Engineer: The target is a PAS fold from Legionellaceae: MKFNSEEEEKLATFMFQLLDKLLSPNLVCNEIGVILFANKSYKELGTDKPEDKPFWNVYPLQSTVPDYFKQAVEQRVETRSEIAVAERTFIVRVIPVSNILVNESIYMIHFEDITSHHKLILISN

The starting nanobody, numbered sequentially along its chain, is: QVQLQESGGGLVQPGGSLRLSCAASGTISDINVMGWYRQAPGKERELVASILNYRITRYAESVEGRFTISRDNVKNTLYLQMNSLKPEDTAMYYCRDKNTDSWGQGTQVTVSS

Predicted structure:
């Protein structure tokens, strides 16, 4: 991925700074899942240097591209999936953000940790 | 505080290649733009290439397709691979960390028969 201008570079830098203030794990990747940016909350789940890898090689680990990501890319739509990873449960959203910065497709991946909510539902039932 | 030191410059024939390195010391931000700039005699310093977060790059039109910027997070080192060098690429090359507005002292690249 590359920028054509200093203004695009500044905008992306600002957007990453804003994403880094979110408490929820977030990352930005290209259409083949290679991480371009991951916020602090995502790095705490996997590794502190996750860039240049498909996100399923970092967190959550899996051998092939997740169906929820593949669907989002192929259909160019937002997808939402509930996934269980060890003792955690997440709602994972894949959000297309392509064509704002350059002629490349970019995806934001947002992880909502619902482990405590999921546990409370089980206990109350 | 970031301190930057360039290396890898030298004399090369047209069509040749060089690889510049910029060693960074100190704390580097996770959200950071680093870049290579050059200044030829009698000209203003100009951007050659920049990289945001190890992956997102920008190139001057004059070097696109010939130069590649990259960054090694483990070594805190910025690289510029320069291929198909031309006499107009002759300049002093500087490394910059835009977050701290820090510059290295430069390394000379001379492309001459």
């Amino acid at each position: 991925m590359k920028f054509n201008s200093e203004e695009e570079e500044k905008l992306a830098t600002f957007m990453f700074q804003l994403l880094d203030k979110l408490l929820s794990p977030n990352l930005v990747c290209n259409e083949i899942g290679v991480i371009l940016f991951a916020n602090k909350s995502y790095k705490e789940l996997g590794t502190d240097k996750p860039e240049d890898k498909p996100f399923w090689n970092v967190y959550p680990l899996q051998s092939t591209v997740p169906d929820y990501f593949k669907q989002a890319v192929e259909q160019r739509v937002e997808t939402r999936s509930e996934i269980a990873v060890a003792e955690r449960t997440f709602i994972v959203r894949v959000i297309p953000v392509s064509n704002i910065l350059v002629n490349e497709s970019i995806y934001m991946i947002h992880f909502e940790d619902i482990t405590s909510h999921h546990k409370l539902i089980l206990i109350s039932n | 505080q970031v301190q930057l030191q360039e290396s890898g410059g030298g004399l090369v024939q047209p069509g040749g290649s060089l690889r510049l390195s910029c060693a960074a010391s100190g704390t580097i931000s996770d959200i950071n733009v680093m870049g290579w700039y050059r200044q030829a005699p009698g000209k203003e310093r100009e951007l050659v290439a920049s990289i945001l977060n190890y992956r997102i790059t920008r190139y001057a039109e004059s070097v696109e397709g010939r130069f590649t910027i990259s960054r090694d997070n483990v070594k805190n080192t910025l690289y510029l691979q320069m291929n198909s060098l031309k006499p107009e690429d002759t300049a002093m090359y500087y490394c910059r960390d835009k977050n701290t507005d820090s510059w290295g002292q430069g390394t000379q690249v001379t492309v001459s028969s």

How does it sit?

Analyst: Every structure and binding change here is a computational prediction, not an observation. Binder Ile31 in CDR1 and Leu52 and Ile56 in CDR2 cover a hydrophobic patch around the target's helical Phe16. Binder Thr57 pairs backbones with the target's N-terminal loop, while binder Ser50, Arg58 and Lys98 meet the target's acidic Glu9.

Engineer: What does D30Y/V33Q/T57W do to this template?

Analyst: It brings a large predicted loss. In the template, binder Asp30 forms a salt bridge with target Lys43, Val33 rests against target Glu9, and Thr57 hydrogen-bonds to the backbone of target Met1 and Phe3. Three bulkier side chains may crowd the interface, but the variant has no reliable placement to show which matters.

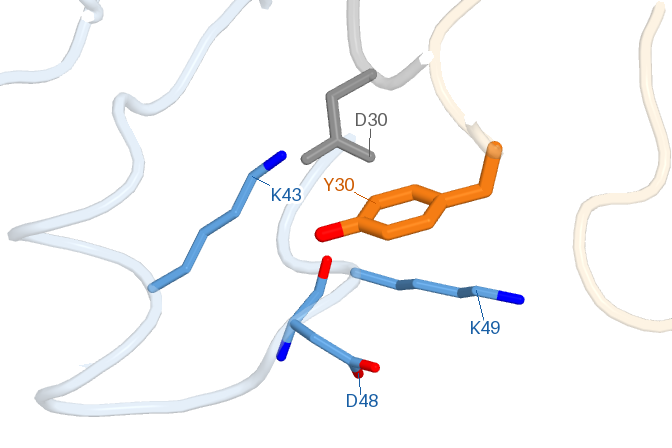
D30Y overlaid on the template's pose near target Lys43, Asp48 and Lys49, with the old side chain gray, the new one orange and target residues blue. Each close-up shows one of several predicted models, with close polar atoms joined by dashes; the discussion ignores those that don't recur across predictions.

Engineer: And I31L/L52F?

Analyst: Predicted binding holds steady, so the template stays. Binder Leu31 gives up packing on target Phe16 but makes a backbone hydrogen bond to Gln17. Binder Phe52 keeps Leu52's contacts with target Phe3, Thr13 and Phe16, losing Ala12. The patch seems to tolerate this exchange of hydrophobic shapes.

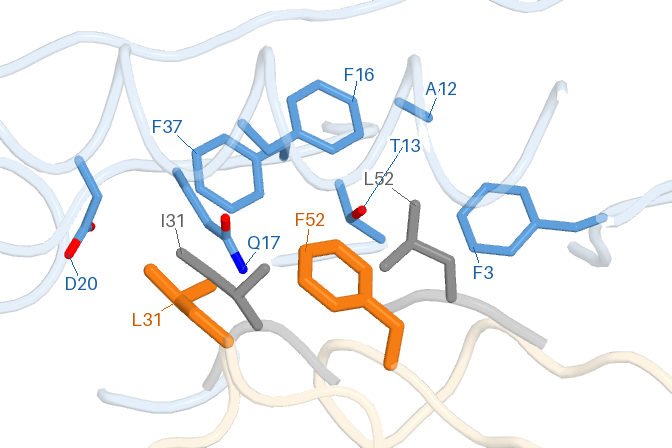
I31L/L52F among target Phe3, Thr13, Phe16, Gln17 and Phe37.

Engineer: What about S50P/K98R?

Analyst: The modelled interaction gets much weaker, with no dependable pose. Proline lacks the hydroxyl that binder Ser50 can offer target Glu9, and may distort the backbone. Arginine keeps the charge with which Lys98 in CDR3 bridges target Glu6 and Glu9. Proline is the likelier cause, though neither mutation is isolated.

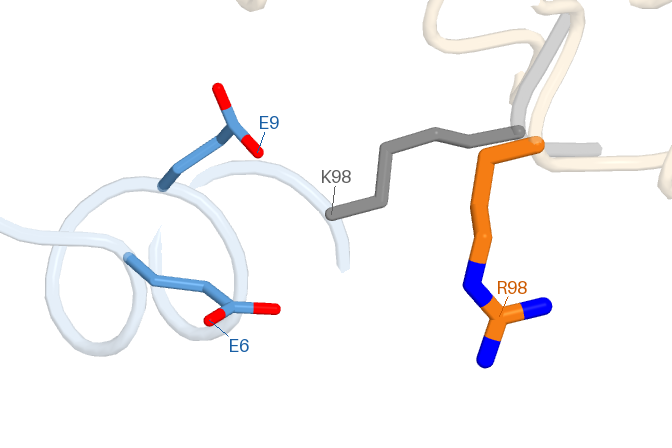
K98R overlaid on the template's pose beside target Glu6 and Glu9.

Engineer: Does L52F/R58Y change anything?

Analyst: It is expected to hurt. Binder Arg58 lies along target Phe3, Ser5 and Glu6 and forms a salt bridge with Glu9, which tyrosine cannot do. Since Phe52 is tolerated alongside Leu31, suspicion falls on Tyr58, but the variant's position is uncertain.

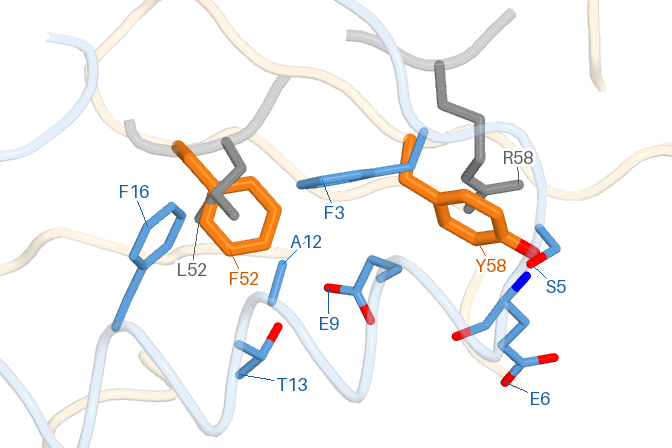
L52F/R58Y near target Phe3, Glu6, Glu9 and Phe16.

Engineer: How does R55G fare?

Analyst: Predicted binding is essentially unchanged, and the template stands. Binder Arg55 packs against target Leu36 and pairs with Asp52, whereas glycine only grazes target Met1. That salt bridge appears dispensable, perhaps because water competes for its charges.

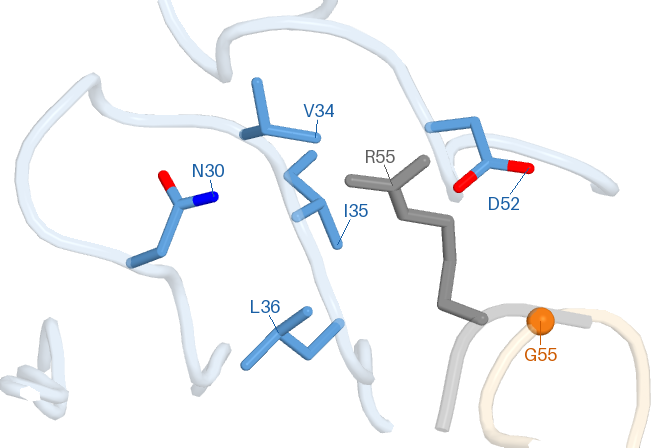
R55G beside target Ile35, Leu36 and Asp52.

Engineer: What happens with L52I/I56L/T57I?

Analyst: That is predicted to diminish binding sharply. Binder Leu52 and Ile56 both contact target Phe3 and Phe16, and Thr57 holds the adjoining backbone pairing. Shifting the side-chain branches could spoil that fit despite preserving hydrophobicity. Without a credible pose, the cause remains open.

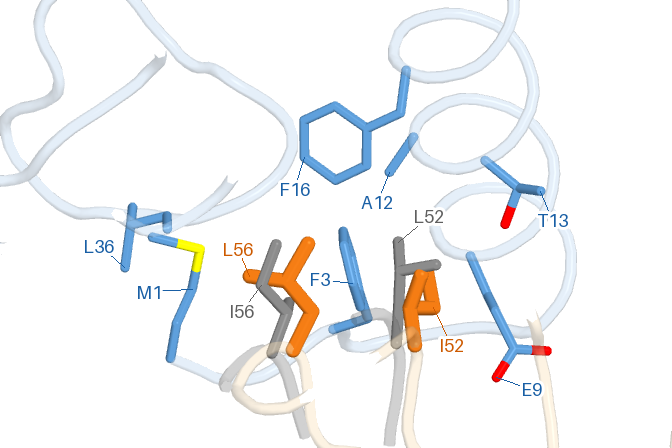
L52I/I56L near target Met1, Phe3, Phe16 and Leu36.

Engineer: And S50K alone?

Analyst: A large predicted loss follows, and the binder finds no convincing position. Lysine would complement target Glu9 in charge, but it is much longer than the serine that hydrogen-bonds there. The likely lesson is that binder position 50 has little room.

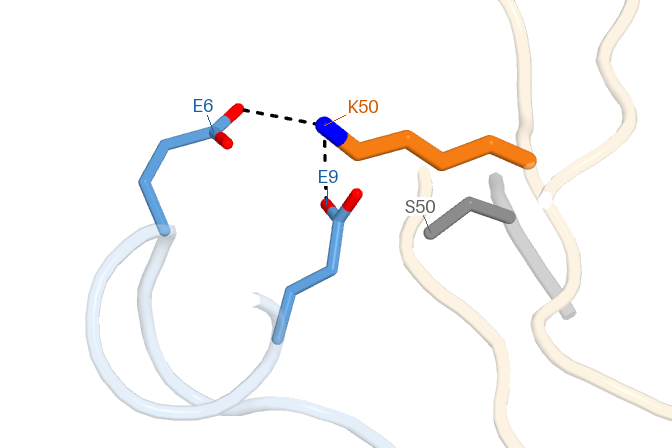
S50K beside target Glu6 and Glu9.

Engineer: What about S50D/L52I?

Analyst: This is expected to hurt badly. Aspartate replaces the binder's hydrogen-bond donor to target Glu9 with a like charge, while isoleucine alters the packing surface facing target Phe3 and Phe16. Repulsion is plausible, but the pose is unresolved and the mutations cannot be separated here.

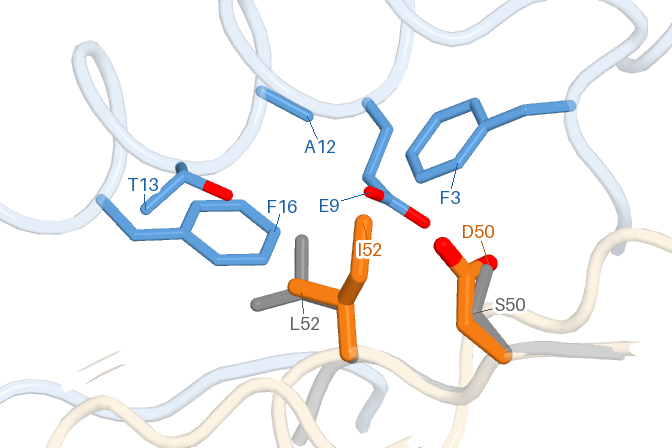
S50D/L52I overlaid on the template's pose near target Phe3, Glu9 and Phe16.

Engineer: How does Y54F/R58N compare?

Analyst: The modelled interaction gets weaker. Binder Tyr54, which lies against target Glu51, loses its hydroxyl. Asparagine at binder position 58 lacks the charge and reach that arginine brings to target Glu9. Either could matter, and there is no trustworthy pose to decide.

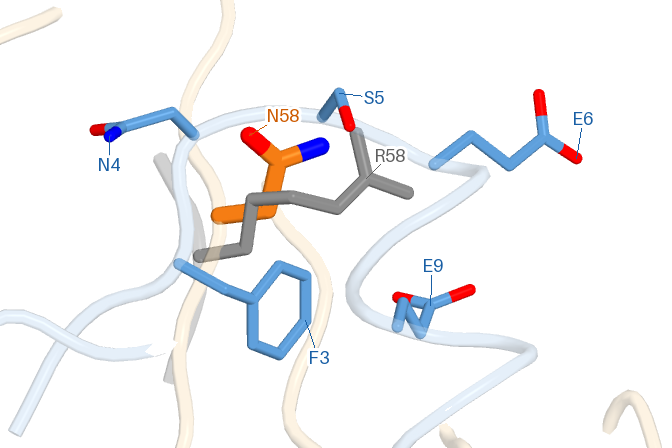
R58N near target Phe3, Ser5, Glu6 and Glu9.

Engineer: And V33A/S50K/R55H?

Analyst: The predicted loss is large, with no settled placement. Alanine shortens the binder side chain resting on target Glu9, and histidine is a poorer partner than arginine for target Asp52. However, S50K causes a large loss by itself, so this says little about the other two.

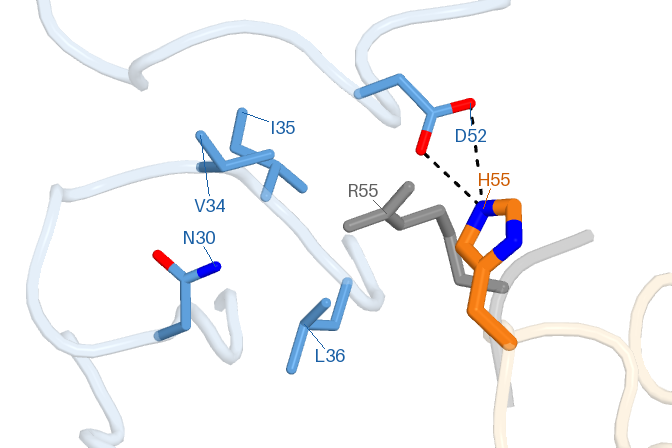
R55H near target Ile35, Leu36 and Asp52.

Engineer: What does R58T do?

Analyst: It is predicted to be neutral, so the template is kept. Binder Thr58 gives up packing on target Phe3 and Glu6 but retains Ser5, and hydrogen-bonds to Glu9 in place of the salt bridge. Binder Leu47 now contacts target Glu6. A well-placed polar group can apparently stand in for the charge.

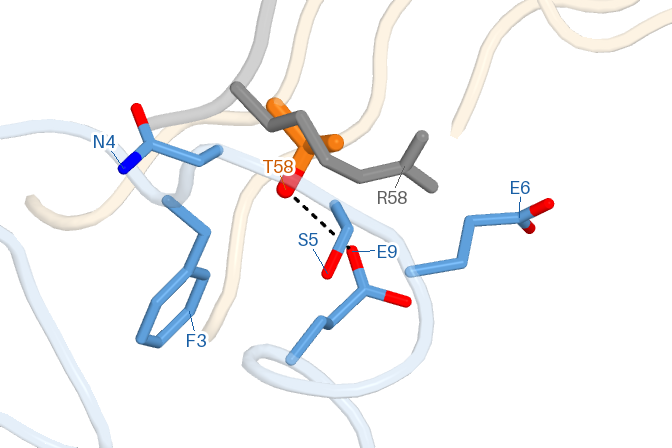
R58T beside target Phe3, Ser5, Glu6 and Glu9.

Engineer: What about I56F?

Analyst: It is predicted to boost binding and becomes the template. Binder Phe56 touches the same target residues as isoleucine: Met1, Phe3, Leu36 and Phe16. With no new partners to explain the gain, the larger ring probably fills this hydrophobic, partly aromatic pocket more completely.

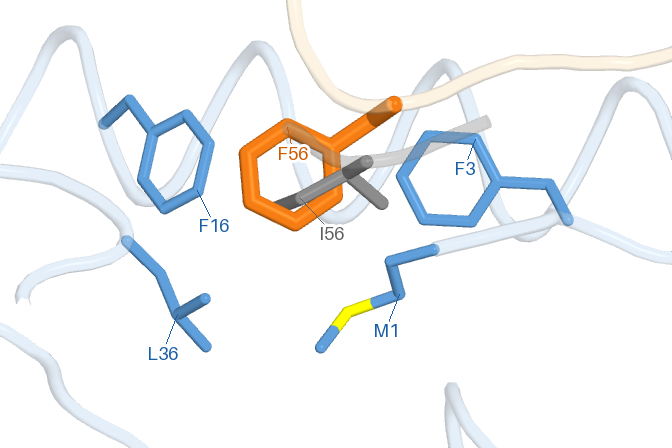
I56F among target Met1, Phe3, Phe16 and Leu36.

Engineer: And N53T/Y54E on that template?

Analyst: The modelled interaction gets stronger, and both mutations carry forward. Their own contacts hardly explain it. Binder position 53 goes from brushing target Phe37 to brushing Phe16, and Glu54 loses tyrosine's packing and hydrogen bond with target Glu51 without finding a stable partner. The benefit may be indirect: binder Ile31 gains a backbone hydrogen bond to target Gln17, and binder Asp30 no longer sits near the like-charged target Asp20.

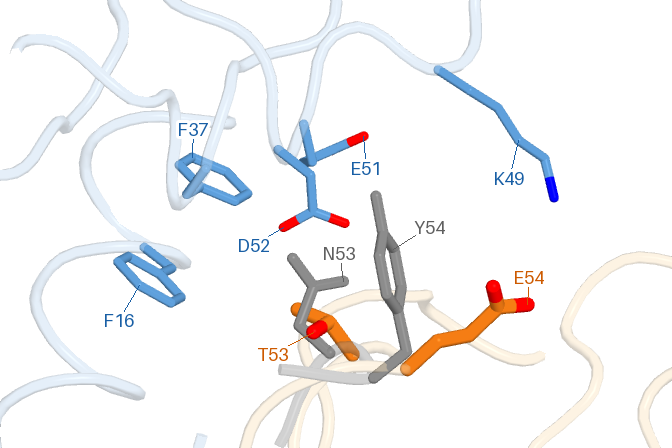
N53T/Y54E near target Phe16, Phe37, Lys49 and Glu51.

Engineer: How does I31V/L52V/Y59D fare?

Analyst: It gives a predicted gain and becomes the template. Binder Val31 keeps isoleucine's contacts with target Phe16, Gln17, Asp20 and Phe37. Binder Val52 retains target Phe3 and Phe16 but releases Ala12 and Thr13. Binder Asp59 turns tyrosine's packing on target Lys2 into a salt bridge, while the one from framework Glu64 disappears. Binder Thr53 now packs on target Phe37, and binder Asp30 pairs with target Lys43, though close to the acidic Glu51. Smaller side chains and a matched charge may improve the seating, but no single mutation can take the credit.

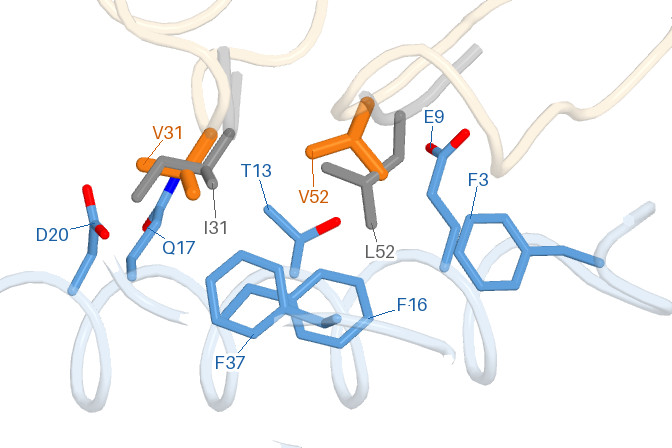
I31V/L52V among target Phe3, Thr13, Phe16, Gln17 and Phe37.

Engineer: What about R58L?

Analyst: It is expected to hurt. Binder Leu58 still packs against target Phe3, Ser5 and Glu6, but the Glu9 salt bridge is gone. Binder Asp30 also loses target Lys43. Together with the threonine result, this suggests that position 58 needs a polar contact with target Glu9, one that tyrosine and asparagine may be poorly shaped to make.

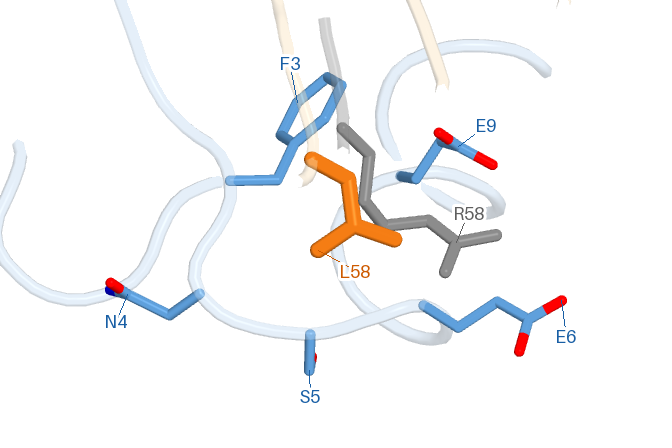
R58L beside target Phe3, Ser5, Glu6 and Glu9.

Engineer: And S50D by itself?

Analyst: The modelled interaction gets far weaker. Binder Ser50's hydrogen bond gives way to a carboxylate close to target Glu9, and binder Asp30's bridge to target Lys43 is lost too. Repulsion is the likely cause. Since lysine also fares poorly, this position seems to need a small, neutral donor.

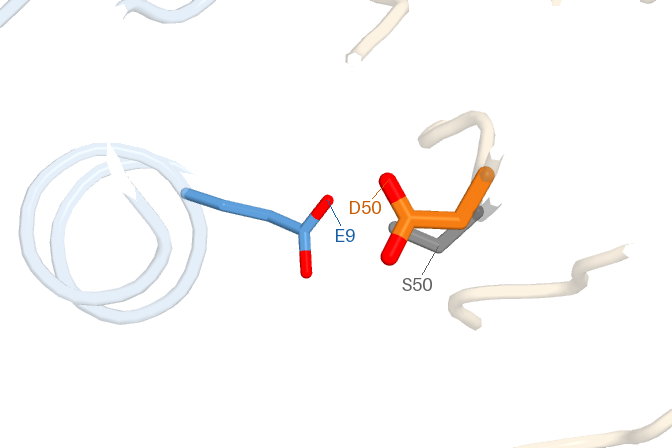
S50D beside target Glu9.

Engineer: Which design comes out best?

Analyst: The one carrying I31V/L52V/N53T/Y54E/I56F/Y59D, with a large predicted gain over the start and a confidently modelled interface. In that complex, binder Glu54 does find a partner, target Lys49. The sequence is: QVQLQESGGGLVQPGGSLRLSCAASGTISDVNVMGWYRQAPGKERELVASIVTERFTRDAESVEGRFTISRDNVKNTLYLQMNSLKPEDTAMYYCRDKNTDSWGQGTQVTVSS

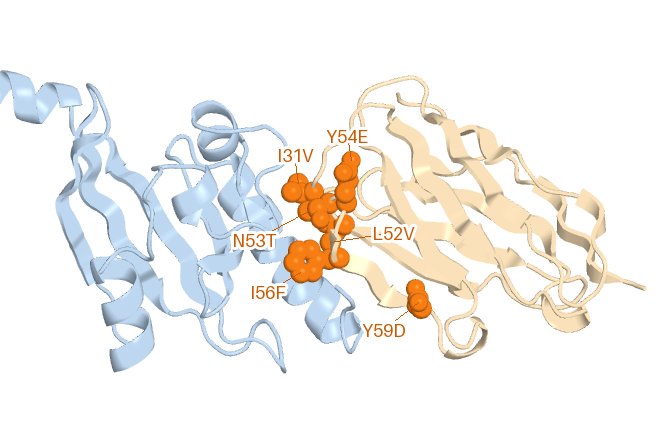
The final complex, with the target pale blue, the binder pale orange and side chains that differ from the start as orange spheres.

Engineer: So what does this target want from a binder?

Analyst: The predictions favor hydrophobic coverage of target Phe3, Phe16, Leu36 and Phe37, with phenylalanine at binder position 56 and compact valines sufficing at 31 and 52. They favor keeping the backbone pairing between binder Thr57 and the target's N-terminus, though that position is never changed alone.

Target Glu9 appears to want polar partners: serine at binder position 50, and arginine or possibly threonine at 58. Acidic binder residues at 30, 54 and 59 complement target Lys43, Lys49 and Lys2, although their individual worth is unresolved, while binder Arg55 looks optional. The clearest things to avoid are a long or charged side chain at position 50 and a purely hydrophobic one at 58.